Q: What is the target, and where does the binder sit?

A: It is UPF0235 protein UT36_C0004G0022 from unclassified Candidatus Peregrinibacteria, or possibly one domain of it. A 79-residue minibinder lies against its N-terminal loop and neighbouring strands. Every structure and outcome here is a computed prediction, not a measurement.

Q: The target sequence is: MDKTIPRYYRLKVIPKSSTTELVEIMSDGTLKIRVAAPPEKGKANAELIKFLSNHFGVLKTAITIVSGKSEPLKLIRITK

The starting binder is: SAEGRELVRNLMNVLKAFSAPEEFKAEVHAHFTIDFLKIAIAQIEANLKKMDPNSKEGKDTAKLHRLLKQVLAQKIADQ

In silico complex, binder last:
């Protein structure tokens, strides 16, 4: 694996869901994720980061939302 | 190569996630090395030779190429 750049993932996030789960990997590679938290920016994003930490097996501090913090379409960066 | 095409596709997806080219350039400047940029630019150039420059994909790939070259030039000048 090339360690000279971080890994990036595009996400489509659906807030206010009953569960937090990966729904599908879309044809362009975007991860469609339900989030069991209100659409308020901080709450849904915190639940998302918790989910991604468990899903990828990385610390929450290794996950950064680099684009779309207040939007359903997000880009994240995972280091290490 | 297949790995080179996948690299270019992944970088294109990163570019498209930013609303402004300057935000993409800042991310690349902060997190990409000079050596990796040289590799990525070489792969993009190889892809461009095989693409219709008037196609949407060709124009988008040319935009990626231009932005990465600008960041590379800036990083070299900063040394």
């Amino acid at each position: 694996m090339d360690k000279t750049i971080p890994r990036y993932y595009r996400l489509k996030v659906i807030p206010k869901s009953s569960t937090t789960e990966l729904v599908e990997i879309m044809s362009d590679g975007t991860l469609k994720i339900r989030v069991a938290a209100p659409p308020e920016k901080g709450k849904a994003n915190a639940e998302l980061i918790k989910f991604l930490s468990n899903h990828f097996g990385v610390l929450k501090t290794a996950i950064t939302i680099v684009s779309g913090k207040s939007e359903p379409l997000k880009l994240i960066r995972i280091t290490k | 190569s297949a790995e080179g095409r996948e690299l270019v596709r992944n970088l294109m997806n990163v570019l498209k996630a930013f609303s402004a080219p300057e935000e993409f350039k800042a991310e690349v400047h902060a997190h990409f090395t000079i050596d990796f940029l040289k590799i990525a630019i070489a792969q993009i150039e190889a892809n461009l030779k095989k693409m219709d420059p008037n196609s949407k994909e060709g124009k988008d790939t040319a935009k990626l190429h231009r932005l990465l070259k600008q960041v590379l030039a800036q990083k070299i000048a900063d040394q």

How do they meet?

A: Binder V14 and F32 rest against target Y8, F32 and F36 against target I5, and A17 and F18 against target L75. Binder E27 and H31 make polar contacts with target R77.

Q: What does E27N do, in the binder's second helix?

A: The predicted effect is negative. E27 forms a salt bridge with target R77 and a hydrogen bond with target Y8. Asparagine is shorter and uncharged, which may explain the loss, though the variant cannot be placed reliably.

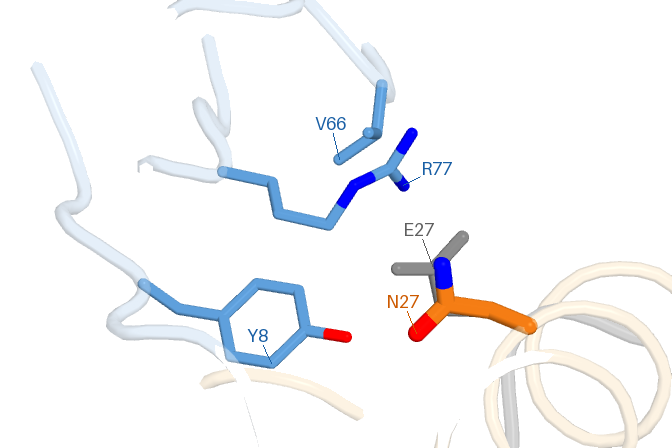
E27N is overlaid on the earlier pose near target Y8, V66 and R77, with the old side chain gray, the new one orange and target residues blue. In every panel, a dashed line is a polar contact in that particular model; only those that persist from model to model count as bonds in the text.

Q: And A17Q, in the first helix?

A: The modelled interaction gets weaker. A17 touches target L75, and its backbone hydrogen-bonds to target S67. Glutamine may be too bulky for that close approach, but its placement is uncertain.

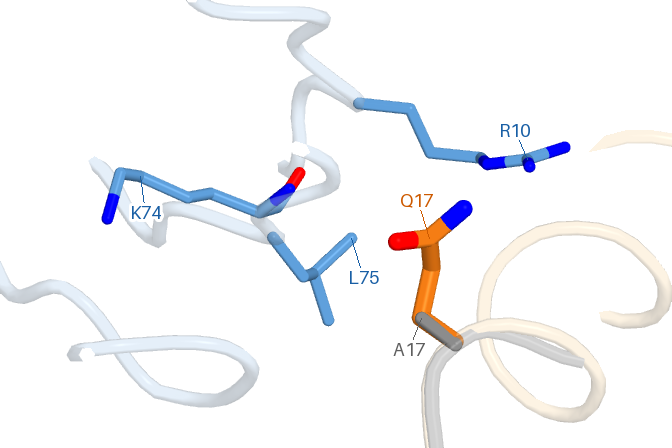
A17Q is overlaid on the earlier pose beside target R10, K74 and L75.

Q: What about F18Y, in the loop that follows?

A: This weakens the modelled interaction. F18 lies against target V66 and L75, a nonpolar patch that may not welcome an added hydroxyl. No dependable pose is available to confirm that.

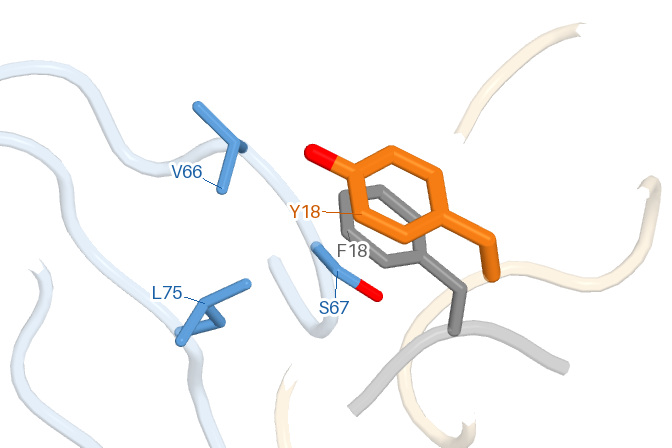
F18Y is shown with target V66, S67 and L75.

Q: How does V14K fare, in the first helix?

A: Its predicted effect is negative. V14 sits against the ring of target Y8, which probably suits a compact hydrophobic group better than a long, charged one. Where the lysine goes is unresolved.

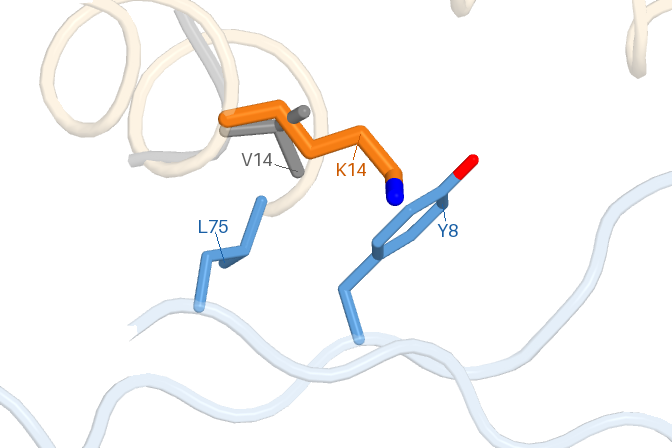
V14K is superimposed on the earlier pose near target Y8 and L75.

Q: And H31D, in the second helix?

A: The modelled interaction becomes weaker. H31 touches target P6 and hydrogen-bonds to target R77. Aspartate looks like a natural partner for arginine, yet no trustworthy pose emerges, so opposite charge alone seems insufficient.

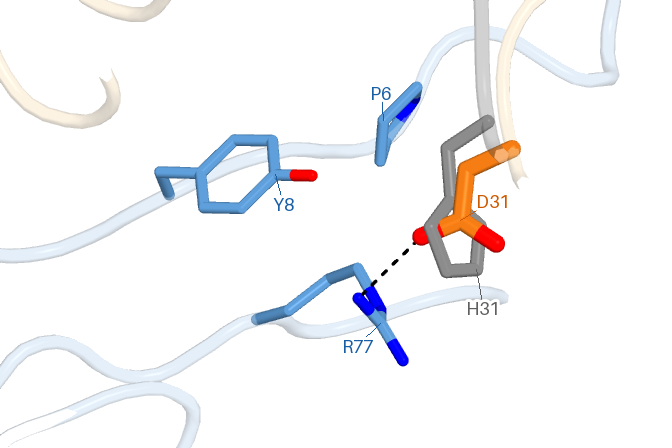
H31D appears beside target P6, Y8 and R77.

Q: What happens with E27A?

A: The change has a negative predicted effect. The pose is uncertain, but a methyl group cannot reproduce glutamate's bonds to target Y8 and R77, which is the likely cost.

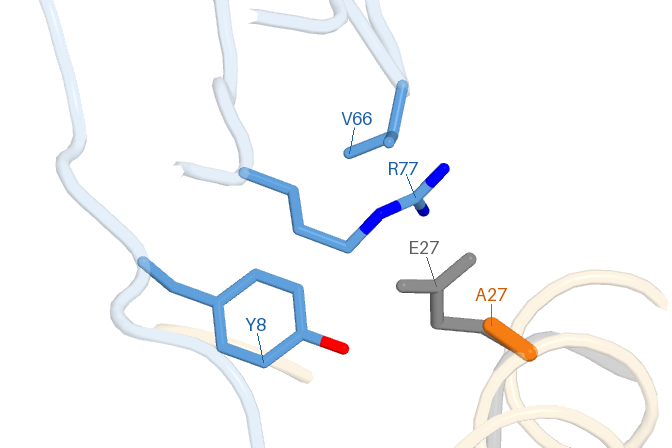
E27A is overlaid on the earlier pose with target Y8, V66 and R77.

Q: What about E27D with F32L, in the loop after the second helix?

A: Together they weaken the modelled interaction, and the binder has no settled position. Aspartate shortens the reach toward target R77, while leucine removes the ring that meets target I5 and Y8. Either could be responsible.

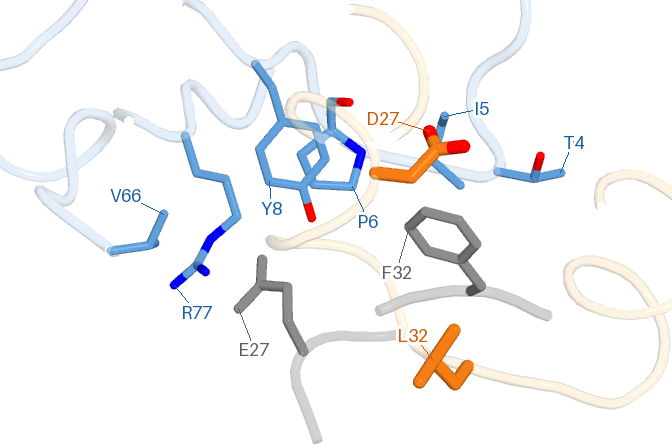
E27D and F32L are overlaid on the earlier pose among target T4, I5, P6, Y8, V66 and R77.

Q: What does H31N do?

A: The predicted effect is about neutral, so the starting design remains the baseline. An uncharged amide may stand in for histidine near target R77 better than aspartate does, although its contacts cannot be assigned here.

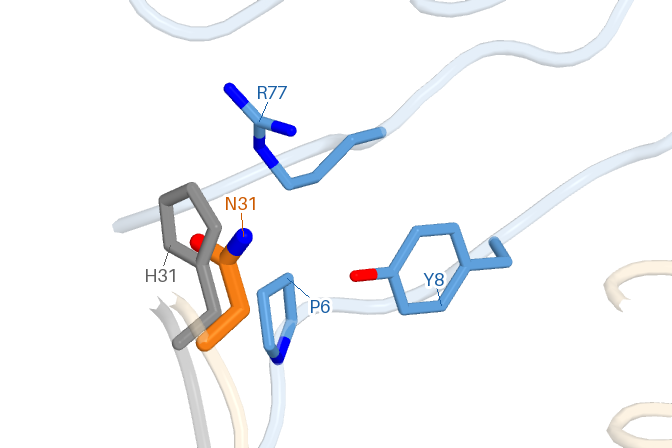
H31N is shown near target P6, Y8 and R77.

Q: And K16L, in the first helix?

A: The modelled interaction gets much stronger. K16 has no consistent partner, whereas L16 rests against target R10. Plausibly, leucine removes a repulsion between positive charges and covers the arginine's hydrocarbon stem. The binder also shifts: its E6 and L7 reach target I5, its N10 meets target R7, and its A17 loses the backbone bond to target S67. This design becomes the baseline.

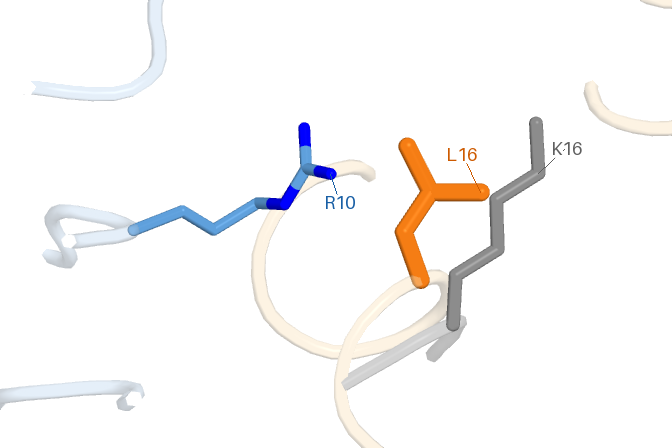
K16L is shown beside target R10.

Q: How does the trial of E27Y with F32N go?

A: The predicted effect is strongly negative. Y27 hydrogen-bonds to target Y8 and R77 but cannot form the salt bridge, and N32 gives up phenylalanine's contact with target P6 and Y8. Binder F18 also leaves target V66 and S67, and binder H31 loses its hydrogen bond to R77. The blame cannot be divided between the changes.

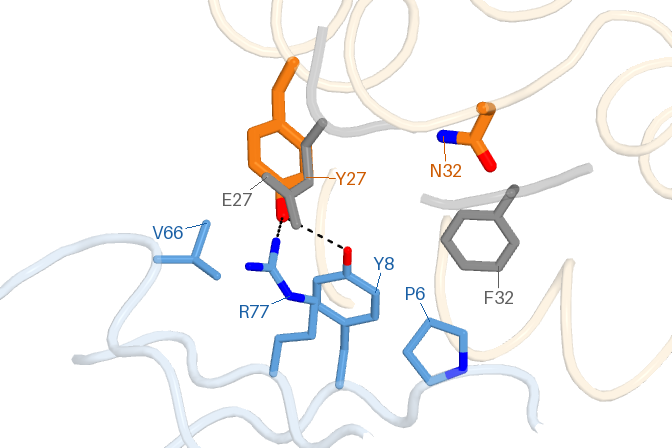
E27Y and F32N appear with target P6, Y8, V66 and R77.

Q: What about A17G with H31N?

A: The predicted effect is positive, and both join the baseline. G17 trades alanine's contact with target L75 for a restored backbone hydrogen bond to target S67. N31 still touches target R77, without histidine's hydrogen bond. Glycine may let the backbone approach more closely, but H31N's neutral result comes from a different baseline, so the credit stays with the pair.

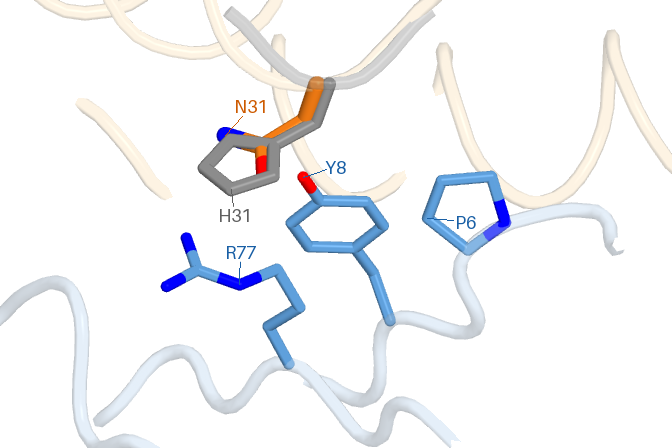
H31N is drawn with target P6, Y8 and R77.

Q: And E6P, in the first helix, with F32M?

A: The modelled interaction gets much weaker. The new proline loses glutamate's contact with target I5 and may disturb the helix. M32 touches I5 instead of target P6 and Y8. Elsewhere, binder N10 gains a hydrogen bond to the backbone of target P6, while binder N13 loses its bond to target R10. Neither change is isolated.

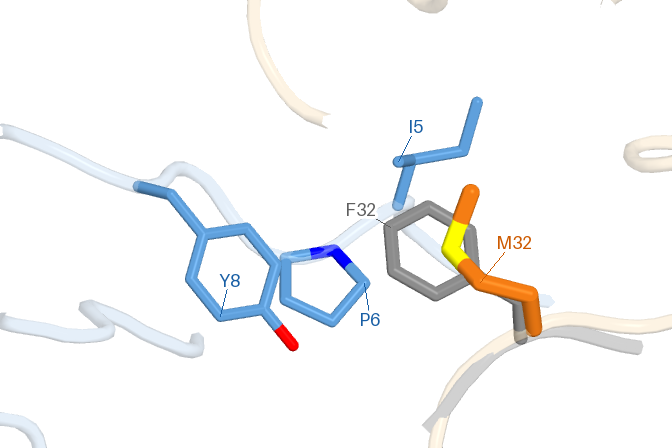
F32M is shown among target I5, P6 and Y8.

Q: What does E27D do by itself?

A: It has a large negative predicted effect, and the pose becomes unreliable. The charge is unchanged, so glutamate's extra length probably matters for reaching target Y8 and R77 while lying against target V66.

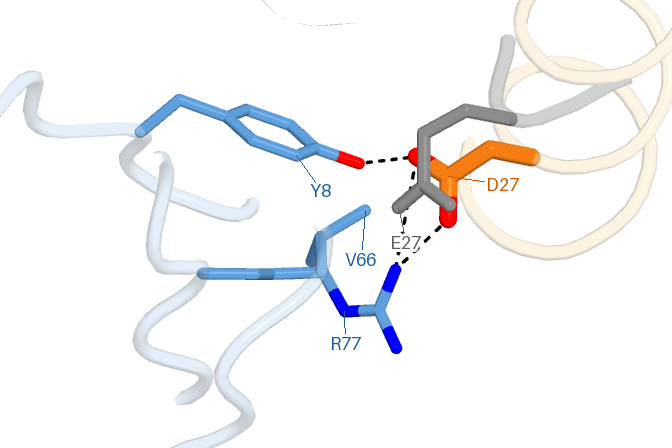
E27D appears near target Y8, V66 and R77.

Q: And L16Q?

A: This greatly weakens the modelled interaction. L16 leans on target R10, but glutamine cannot be located with confidence. Since it is also uncharged, leucine's advantage seems to go beyond removing lysine's charge, perhaps to its nonpolar surface.

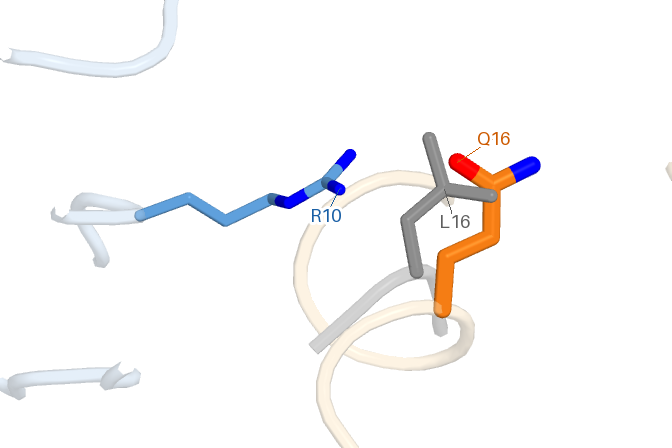
L16Q is drawn beside target R10.

Q: What about N10E, in the first helix, with F36Y, in the third?

A: The predicted effect is negative. E10 keeps the hydrogen bond to the backbone of target Y8 and adds a salt bridge with target R7. However, F36 spans target K3 through P6, while Y36 only touches I5 and hydrogen-bonds to T4. Binder E6 and N13 also lose packing against target I5 and R10, respectively. The lost packing may outweigh the new polar bonds.

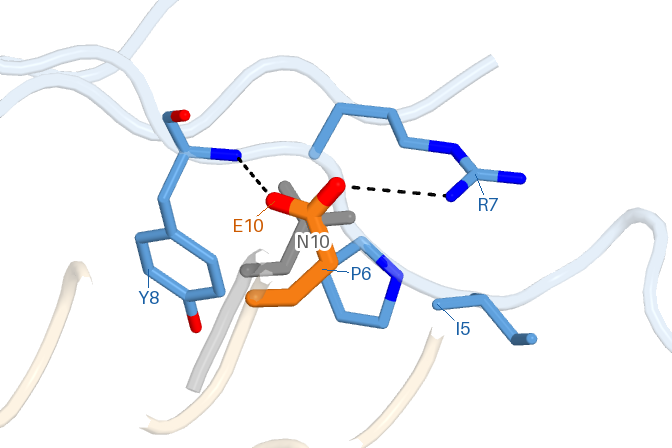
N10E is shown with target I5, P6, R7 and Y8.

Q: How do L16E and F36Q fare together?

A: They make the modelled interaction weaker. E16 still lies against target R10, though without a salt bridge. Q36 exchanges broad contact with the target's loop for a hydrogen bond to the backbone of K3. Losing hydrophobic surface at either position could account for this.

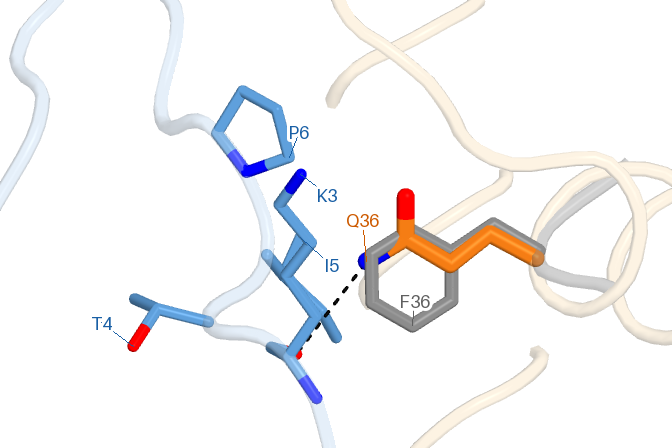
F36Q appears beside target K3, T4, I5 and P6.

Q: And F36M?

A: The modelled interaction is essentially unchanged, and the baseline keeps F36. Methionine lets go of target K3 and T4 but holds I5 and P6, suggesting that these nonpolar residues are the important part of the patch.

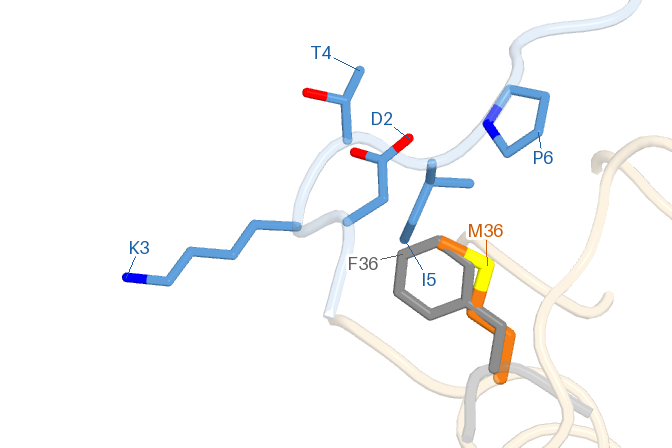
F36M is shown with target D2, K3, T4, I5 and P6.

Q: Which design is best overall?

A: The one carrying K16L, A17G and H31N. Its modelled interaction is much stronger than the starting design's, and its interface is predicted with confidence.

Its sequence is: SAEGRELVRNLMNVLLGFSAPEEFKAEVHANFTIDFLKIAIAQIEANLKKMDPNSKEGKDTAKLHRLLKQVLAQKIADQ

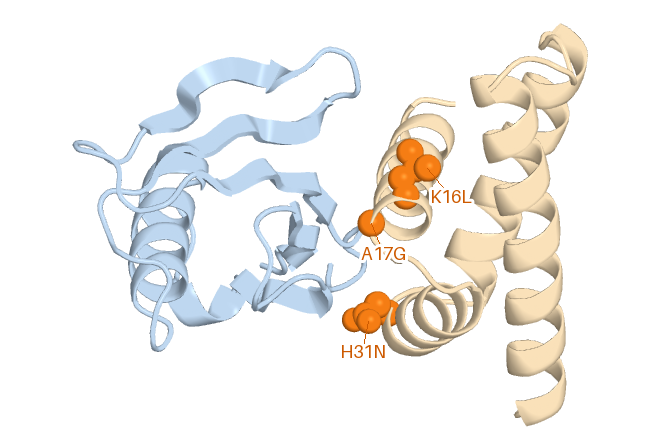
The whole final complex shows the target in pale blue and the binder in pale orange, with side chains that differ from the start as orange spheres.

Q: What does this target want from a binder?

A: The predictions favor glutamate at binder position 27, with the length and charge to engage target Y8 and R77, and leucine at 16 against target R10. Around these they favor nonpolar side chains: binder V14 on target Y8, F18 on target V66 and L75, and phenylalanine or methionine at 36 on target I5 and P6. Binder F32, on target P6 and Y8, looks worth keeping, although it is only ever changed alongside another residue.

They also favor a very small residue at 17 near target S67, and histidine or asparagine at 31 beside R77. In the best model, binder N10 and N13 hydrogen-bond to the backbone of target Y8. The predictions argue against shortening or neutralizing E27, lysine at 14, lysine or glutamine at 16, glutamine at 17, tyrosine at 18 and aspartate at 31, and against giving up nonpolar packing to gain a polar bond.